Client: A glutamine sits among the nonpolar side chains on one face of my target, the FlgN protein from Desulfotruncus. Its sequence, possibly a single domain, is: MQLYCDLEQTMQQQYELAALLLEETRKQNRALRKNDLAAINACAAALEQLGLKMSEIDKNREKITGQLTERLNLPPDAKLTAIAARAPEDLSLRLLHLRREIRRSLEELKEQVEFNSLLTRNALRFNNTVLGIFRQAAGATYGNSGQVKDGAGFAASFNKSV

My starting minibinder is: DEEEMEEEFEEFKEELEEEFEEMFEGSSEESKENLLIFFRILLFYGRMRLYLDSRRRRSRRRS

Co-folded model of the target and the binder:
Amino acid sequence: MQLYCDLEQTMQQQYELAALLLEETRKQNRALRKNDLAAINACAAALEQLGLKMSEIDKNREKITGQLTERLNLPPDAKLTAIAARAPEDLSLRLLHLRREIRRSLEELKEQVEFNSLLTRNALRFNNTVLGIFRQAAGATYGNSGQVKDGAGFAASFNKSV
Amino acid sequence: DEEEMEEEFEEFKEELEEEFEEMFEGSSEESKENLLIFFRILLFYGRMRLYLDSRRRRSRRRS
């Protein structure tokens, strides 16, 4: 029973961290669109700290899961469904609900990670273009008013790899 | 598994380092600081993508 409570607590922490990661990636998405380097950098620091915490929680869940599978005489790679089936019905349903919510958040996070990667590369190109204009034109106008989201050629290339 | 993911990340990191080293060679000190910010971010998102891909494979078996 205590191991199941520990598992639920750990999964609740995973859900909370996934939500924080998603929110911070959305903050960085907005900073990238504005080319706000200070905000971009601040978000990067926050994301790295949240990532470290998620890694720690993943390891703790793996440890608790290993203890549960051993105690229940289940294979070490048993799925949460099999582990939850041995818990009281109330707790089992809460564990499966948490898994579903974590999956949903991580799927959204994956989409945002891919989008922010593209935006970061476009911000990098903008930075290089502005520097090149200053070198050649000596005070000329910067050329970036465009947005990353509609870079169709670049997006088509990524879509082929999915 | 974790070993394959770490190898994929190291390959990604090496490719990213090569890409950025070319940009560093022609850049002022201020530009280099900005490039390091973008390198940091792309490295983080590369690792996060690999983590999320690895977790999806495990969720078919564990969670």
């Amino acid at each position: 029973m205590q191991l199941y409570c520990d598992l639920e607590q750990t999964m609740q922490q995973q859900y909370e961290l996934a939500a924080l990661l998603l929110e911070e990636t959305r903050k960085q998405n907005r900073a990238l669109r504005k080319n706000d380097l200070a905000a971009i950098n601040a978000c990067a620091a926050a994301l790295e700290q949240l990532g470290l915490k998620m890694s720690e929680i993943d390891k703790n869940r793996e440890k608790i899961t290993g203890q549960l599978t051993e105690r229940l005489n289940l294979p070490p790679d048993a799925k949460l469904t099999a582990i939850a089936a041995r818990a009281p019905e109330d707790l089992s349903l809460r564990l499966l609900h948490l898994r579903r919510e974590i999956r949903r958040s991580l799927e959204e996070l994956k989409e945002q990670v891919e989008f922010n990667s593209l935006l970061t590369r476009n911000a990098l190109r903008f930075n290089n273009t502005v520097l090149g204009i200053f070198r050649q034109a000596a005070g000329a106008t910067y050329g970036n008013s465009g947005q990353v989201k509609d870079g169709a050629g670049f997006a088509a290339s990524f879509n082929k790899s999915v | 598994d974790e070993e394959e993911m770490e190898e994929e990340f190291e390959e990604f990191k090496e490719e990213l380092e090569e890409e950025f080293e070319e940009m560093f060679e022609g850049s002022s000190e201020e530009s280099k600081e900005n490039l390091l910010i973008f390198f940091r971010i792309l490295l983080f998102y590369g690792r996060m993508r690999l983590y999320l891909d690895s977790r999806r494979r495990r969720s078919r078996r564990r969670s």

Consultant: That is the target's Gln28, which hydrogen-bonds to binder Tyr45. The binder's second helix supplies most of the interface. All structures and binding effects here come from prediction, not laboratory measurement. Each variant alters the parent, meaning the best binder so far.

Client: Where does Tyr45→Pro stand relative to the parent?

Consultant: Far behind in predicted binding. Tyrosine hydrogen-bonds to target Gln28 and Asn116 and rests against Thr25, Leu47 and Val113. With proline, no reliable pose emerges. It lacks the ring's reach and hydroxyl, and probably disrupts the helix.

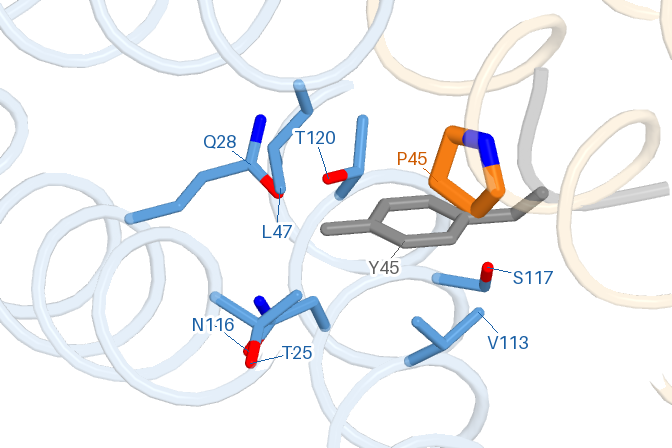
Tyr45→Pro near target Gln28 and Asn116, with the old side chain gray, the new orange and target residues blue. Here and below, any dashes link polar atoms that lie close in one sampled model; the text goes by what most predictions agree on, which may be fewer bonds.

Client: Does Ile41→His bind better or worse?

Consultant: Much worse, as modelled. Isoleucine nestles against target Ile40 and Thr120. Histidine hydrogen-bonds to Gln28 and the Ile40 backbone, but the binder shifts and its Tyr45 loses the bond to Asn116. A polar ring seems to fit poorly here.

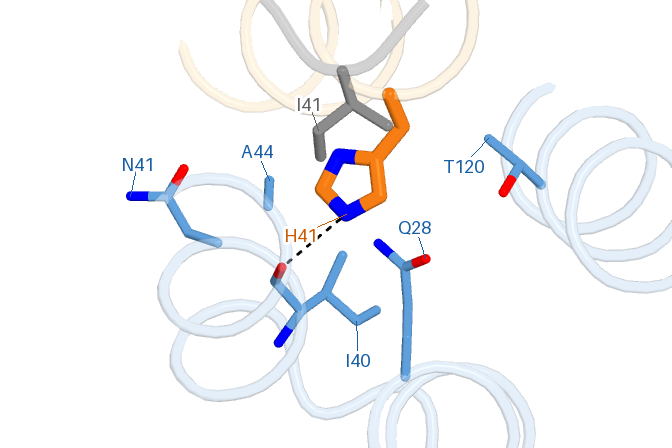
Ile41→His near target Gln28, Ile40 and Thr120.

Client: Does Leu16→Gln/Arg40→Gln make the binder less effective?

Consultant: Yes, far less, by prediction. Leu16, on the first helix, only grazes target Arg121, whereas Arg40 forms a salt bridge with target Glu48 and a hydrogen bond with Asn41. Neither glutamine holds a contact, and the pose changes. I suspect the arginine's loss, though it isn't isolated.

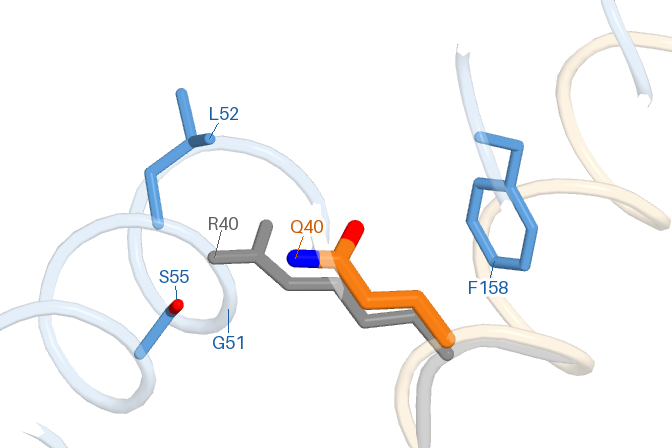
Arg40→Gln overlaid on the new pose, near target Gly51 and Phe158.

Client: Assess whether Phe44→Trp/Tyr51→Phe damages binding.

Consultant: It doesn't; predicted binding improves, and this becomes the parent. Tryptophan keeps phenylalanine's contacts with target Leu47 and Glu48, reaches Leu21 and hydrogen-bonds to the Leu47 backbone. Phe51 stays against target Met54 and Asp58, losing the hydrogen bond to Asp58. The pose shifts. Fuller packing may explain the gain, but neither replacement earns sole credit.

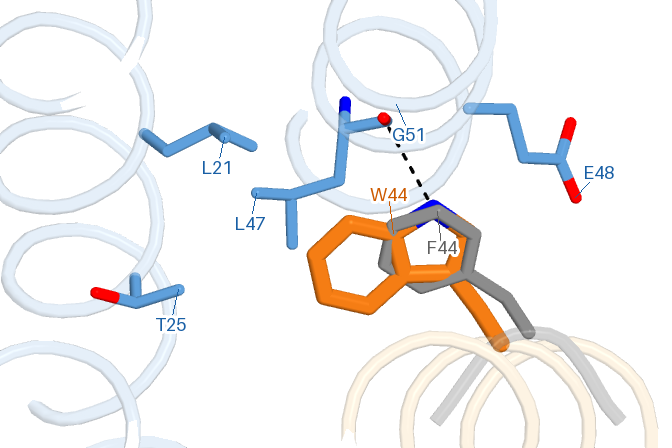
Phe44→Trp near target Leu21, Leu47 and Glu48.

Client: Would you expect Asp53→Asn to destabilise the complex?

Consultant: No, expected stability is about the same. A salt bridge to target Lys110 becomes a hydrogen bond, suggesting a neutral polar partner suffices. The parent stays.

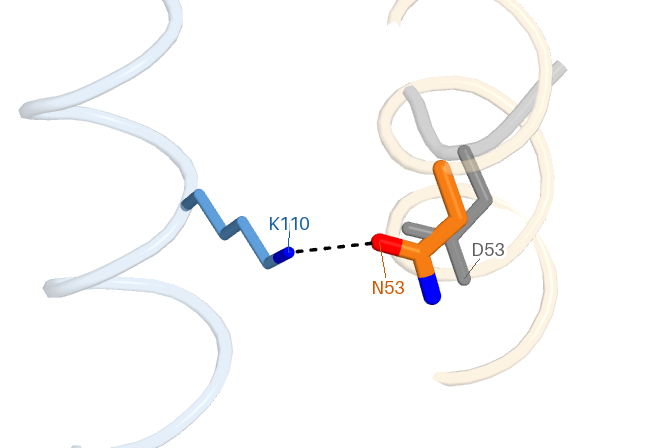
Asp53→Asn beside target Lys110.

Client: How does Phe24→Val/Arg40→His compare with the parent?

Consultant: It is predicted to trail badly. Phe24 lies against target Phe154 and Ser157, while valine makes no lasting contact. Histidine gives up arginine's links to Asn41 and Glu48, only brushing Met54 in a different pose. Either loss could be responsible.

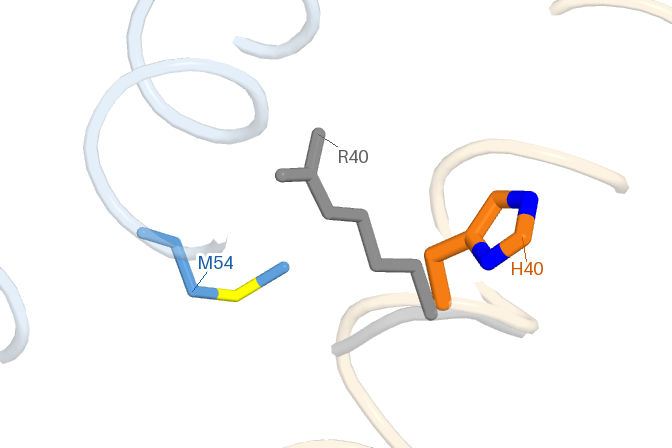
Arg40→His overlaid on the new pose, near target Met54.

Client: I'm considering ordering Phe20→Ser/Lys32→Gln. Better or worse?

Consultant: Computed binding drops sharply. Phe20 covers target Leu124 and Phe154, which small, polar serine doesn't. Binder Arg40 and Ile41 also lose packing. Position 32 has no stable contact either way, so the missing ring is the likelier cause.

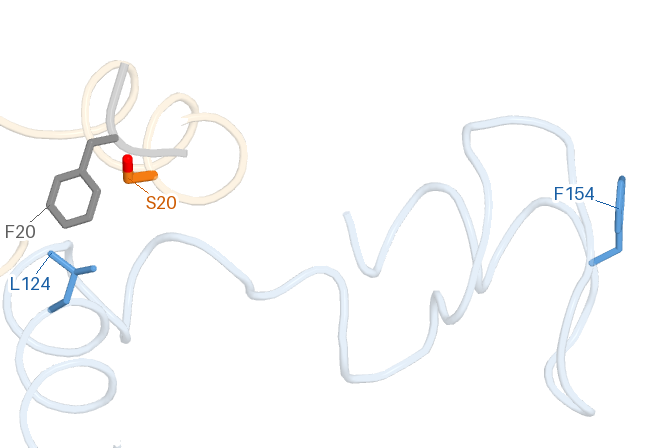
Phe20→Ser near target Leu124 and Phe154.

Client: Is Ile41→Thr/Tyr45→Pro less effective?

Consultant: Yes, the prediction is far weaker. Threonine retains target Ile40 and Thr120, but proline keeps only Val113, losing the bonds to Gln28 and Asn116. Proline alone is already very damaging, so this says little about threonine.

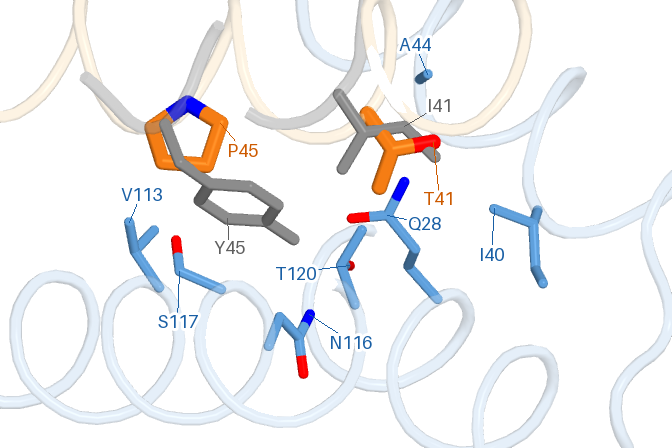
Ile41→Thr/Tyr45→Pro near target Gln28, Ile40, Asn116 and Thr120.

Client: Does Lys32→Arg/Arg49→Tyr harm binding?

Consultant: It does; modelled binding suffers. Arg49 lightly touches target Val113 and Glu114, while tyrosine meets Arg103 and Glu107 in a different pose. Position 32 goes from no stable contact to skimming target Ala152. Losing a positive charge near Glu114 may matter, but the replacements aren't separated.

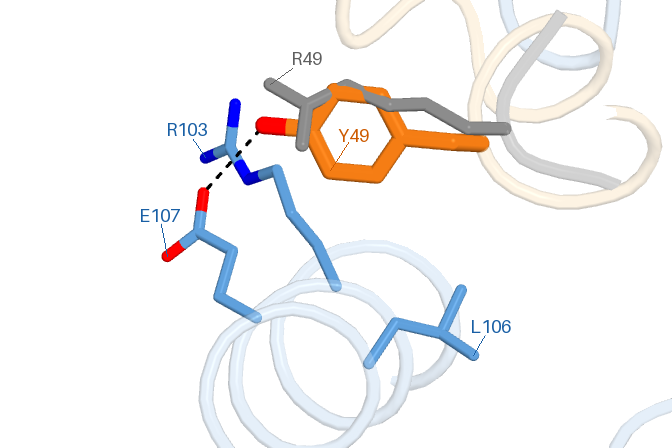
Arg49→Tyr overlaid on the new pose, near target Arg103 and Glu107.

Client: Would Glu29→Phe/Ser63→Thr destabilise the complex?

Consultant: Yes, it is predicted to be greatly destabilised, with a different pose. Neither residue at 29 engages the target, and the binder's last residue loses just a faint touch with target Lys79. These contacts don't explain the drop.

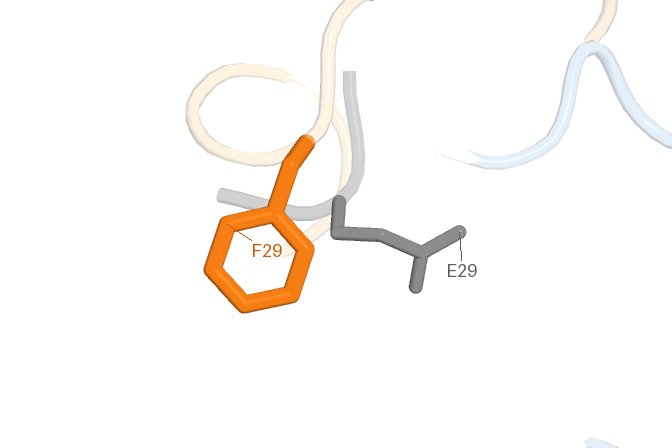
Glu29→Phe overlaid on the new pose, with no target residue close enough to draw.

Client: Where does Glu29→Lys/Arg62→Glu stand?

Consultant: Level with the parent in the predictions, so it isn't kept. Position 29 remains out of contact. Glu62 leans on target Lys79, which arginine only grazes, without evident benefit.

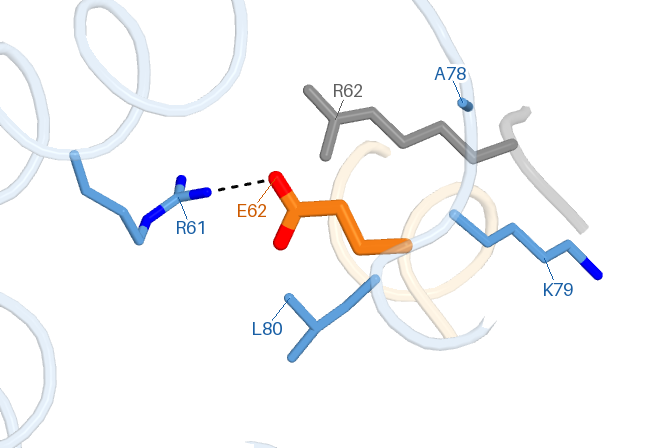
Arg62→Glu overlaid on the new pose, near target Arg61 and Lys79.

Client: Does Arg40→Thr/Arg58→Asn bind better or worse?

Consultant: Much worse, according to the model. Binder Arg40 pairs with target Glu48, and binder Arg58 with target Asp58 and Glu62. These salt bridges vanish and the pose changes, with threonine skimming Met54 and asparagine holding nothing. Both acidic patches probably favor positive partners, though each arginine's share is unknown.

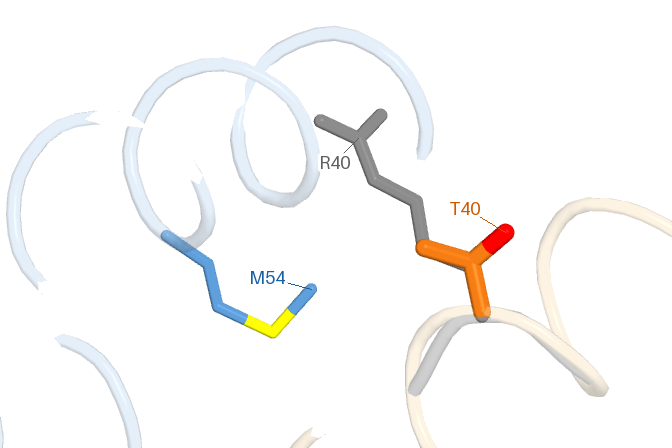
Arg40→Thr overlaid on the new pose, near target Met54.

Client: Does Arg55→Trp render the binder less effective?

Consultant: No, it is predicted to be more effective, and becomes the parent. Arginine bridges to target Asp58 and touches Leu106, but sits near the like-charged Arg61. Tryptophan lies against Ile102, Arg103 and Leu106. Covering that largely nonpolar patch and removing repulsion apparently outweigh the lost salt bridge.

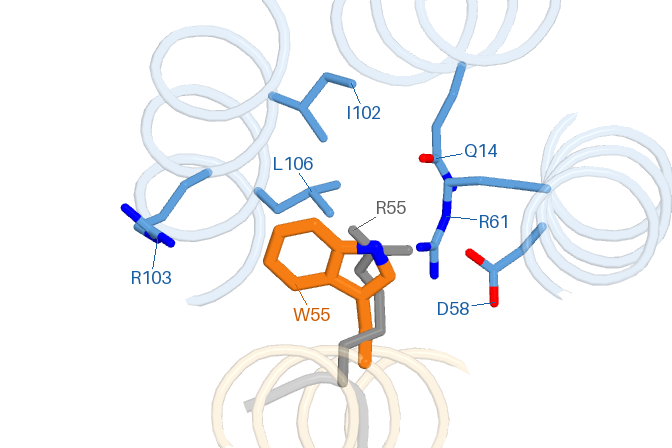
Arg55→Trp near target Asp58, Arg61, Ile102, Arg103 and Leu106.

Client: Assess whether the binder's Arg61→Ser damages binding.

Consultant: It doesn't; computed binding holds steady. Arginine only brushes target Asp77 and Lys79, so little seems lost when serine makes no contact. The parent stays.

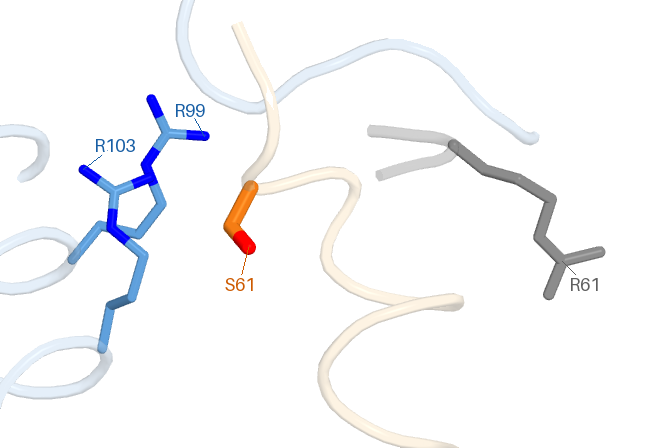
Arg61→Ser overlaid on the new pose, near target Arg99 and Arg103.

Client: Would you expect Trp44→Arg to destabilise the complex?

Consultant: Yes, severely, as modelled. Arginine gains a salt bridge with target Glu48 but abandons Leu21 and Leu47, including the backbone hydrogen bond. Binder Arg40 also loses packing against Ala44 and Ala45. Charge seems a poor substitute for an aromatic ring between these leucines.

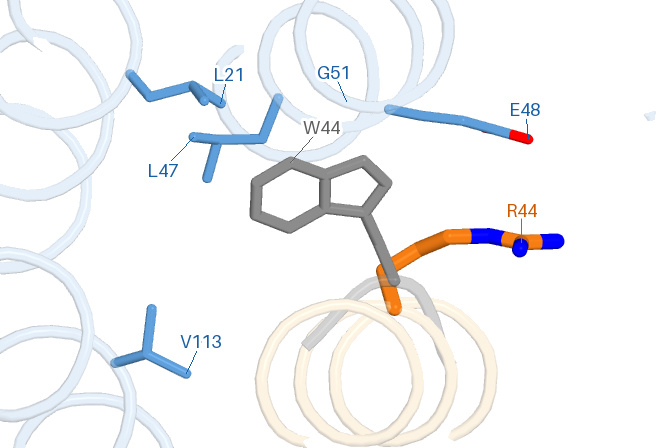
Trp44→Arg near target Leu21, Leu47 and Glu48.

Client: How does Ser63→Asn compare with the parent?

Consultant: About level in predicted binding, and it isn't kept. Serine has no lasting contact in this parent, and asparagine just grazes target Lys79.

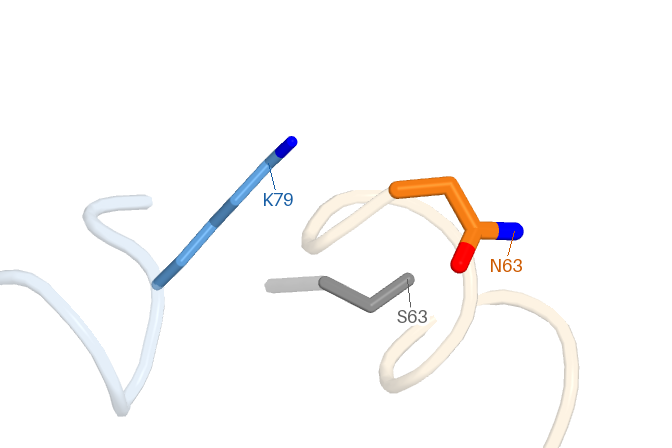
Ser63→Asn overlaid on the new pose, near target Lys79.

Client: Which design is best overall?

Consultant: Phe44→Trp/Tyr51→Phe/Arg55→Trp, with a confidently modelled interface and better predicted binding than the start. Its sequence is: DEEEMEEEFEEFKEELEEEFEEMFEGSSEESKENLLIFFRILLWYGRMRLFLDSWRRRSRRRS

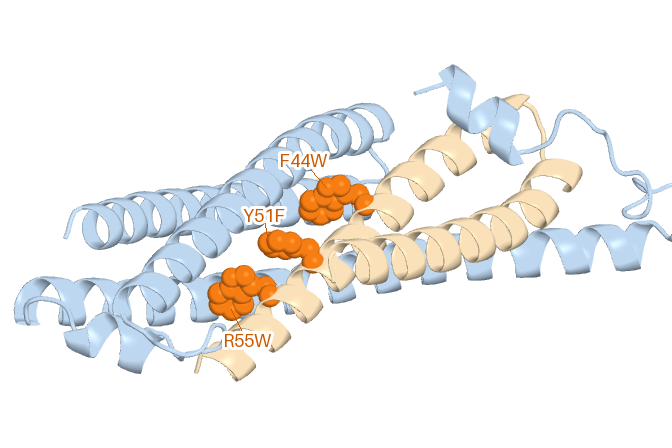
The final complex, target pale blue and binder pale orange, with side chains that differ from the start as orange spheres.

Client: What does this target want from a binder?

Consultant: The predictions favor aromatic and nonpolar side chains along the second helix: Trp44 against target Leu21 and Leu47, Trp55 against Ile102 and Leu106, Ile41 against Ile40, and Tyr45 bonded to Gln28. Phe51 suits Met54, though it appears only alongside Trp44.

Paired replacements suggest keeping binder Phe20 and Phe24 against target Phe154, and arginines at 40, 49 and 58 facing acidic residues. Position 53 accepts aspartate or asparagine, and the tail tolerates several polar replacements without gain.

The predictions argue against proline at 45, histidine at 41 and arginine at 44. Here, a new hydrogen bond or salt bridge seems not to repay the loss of established packing.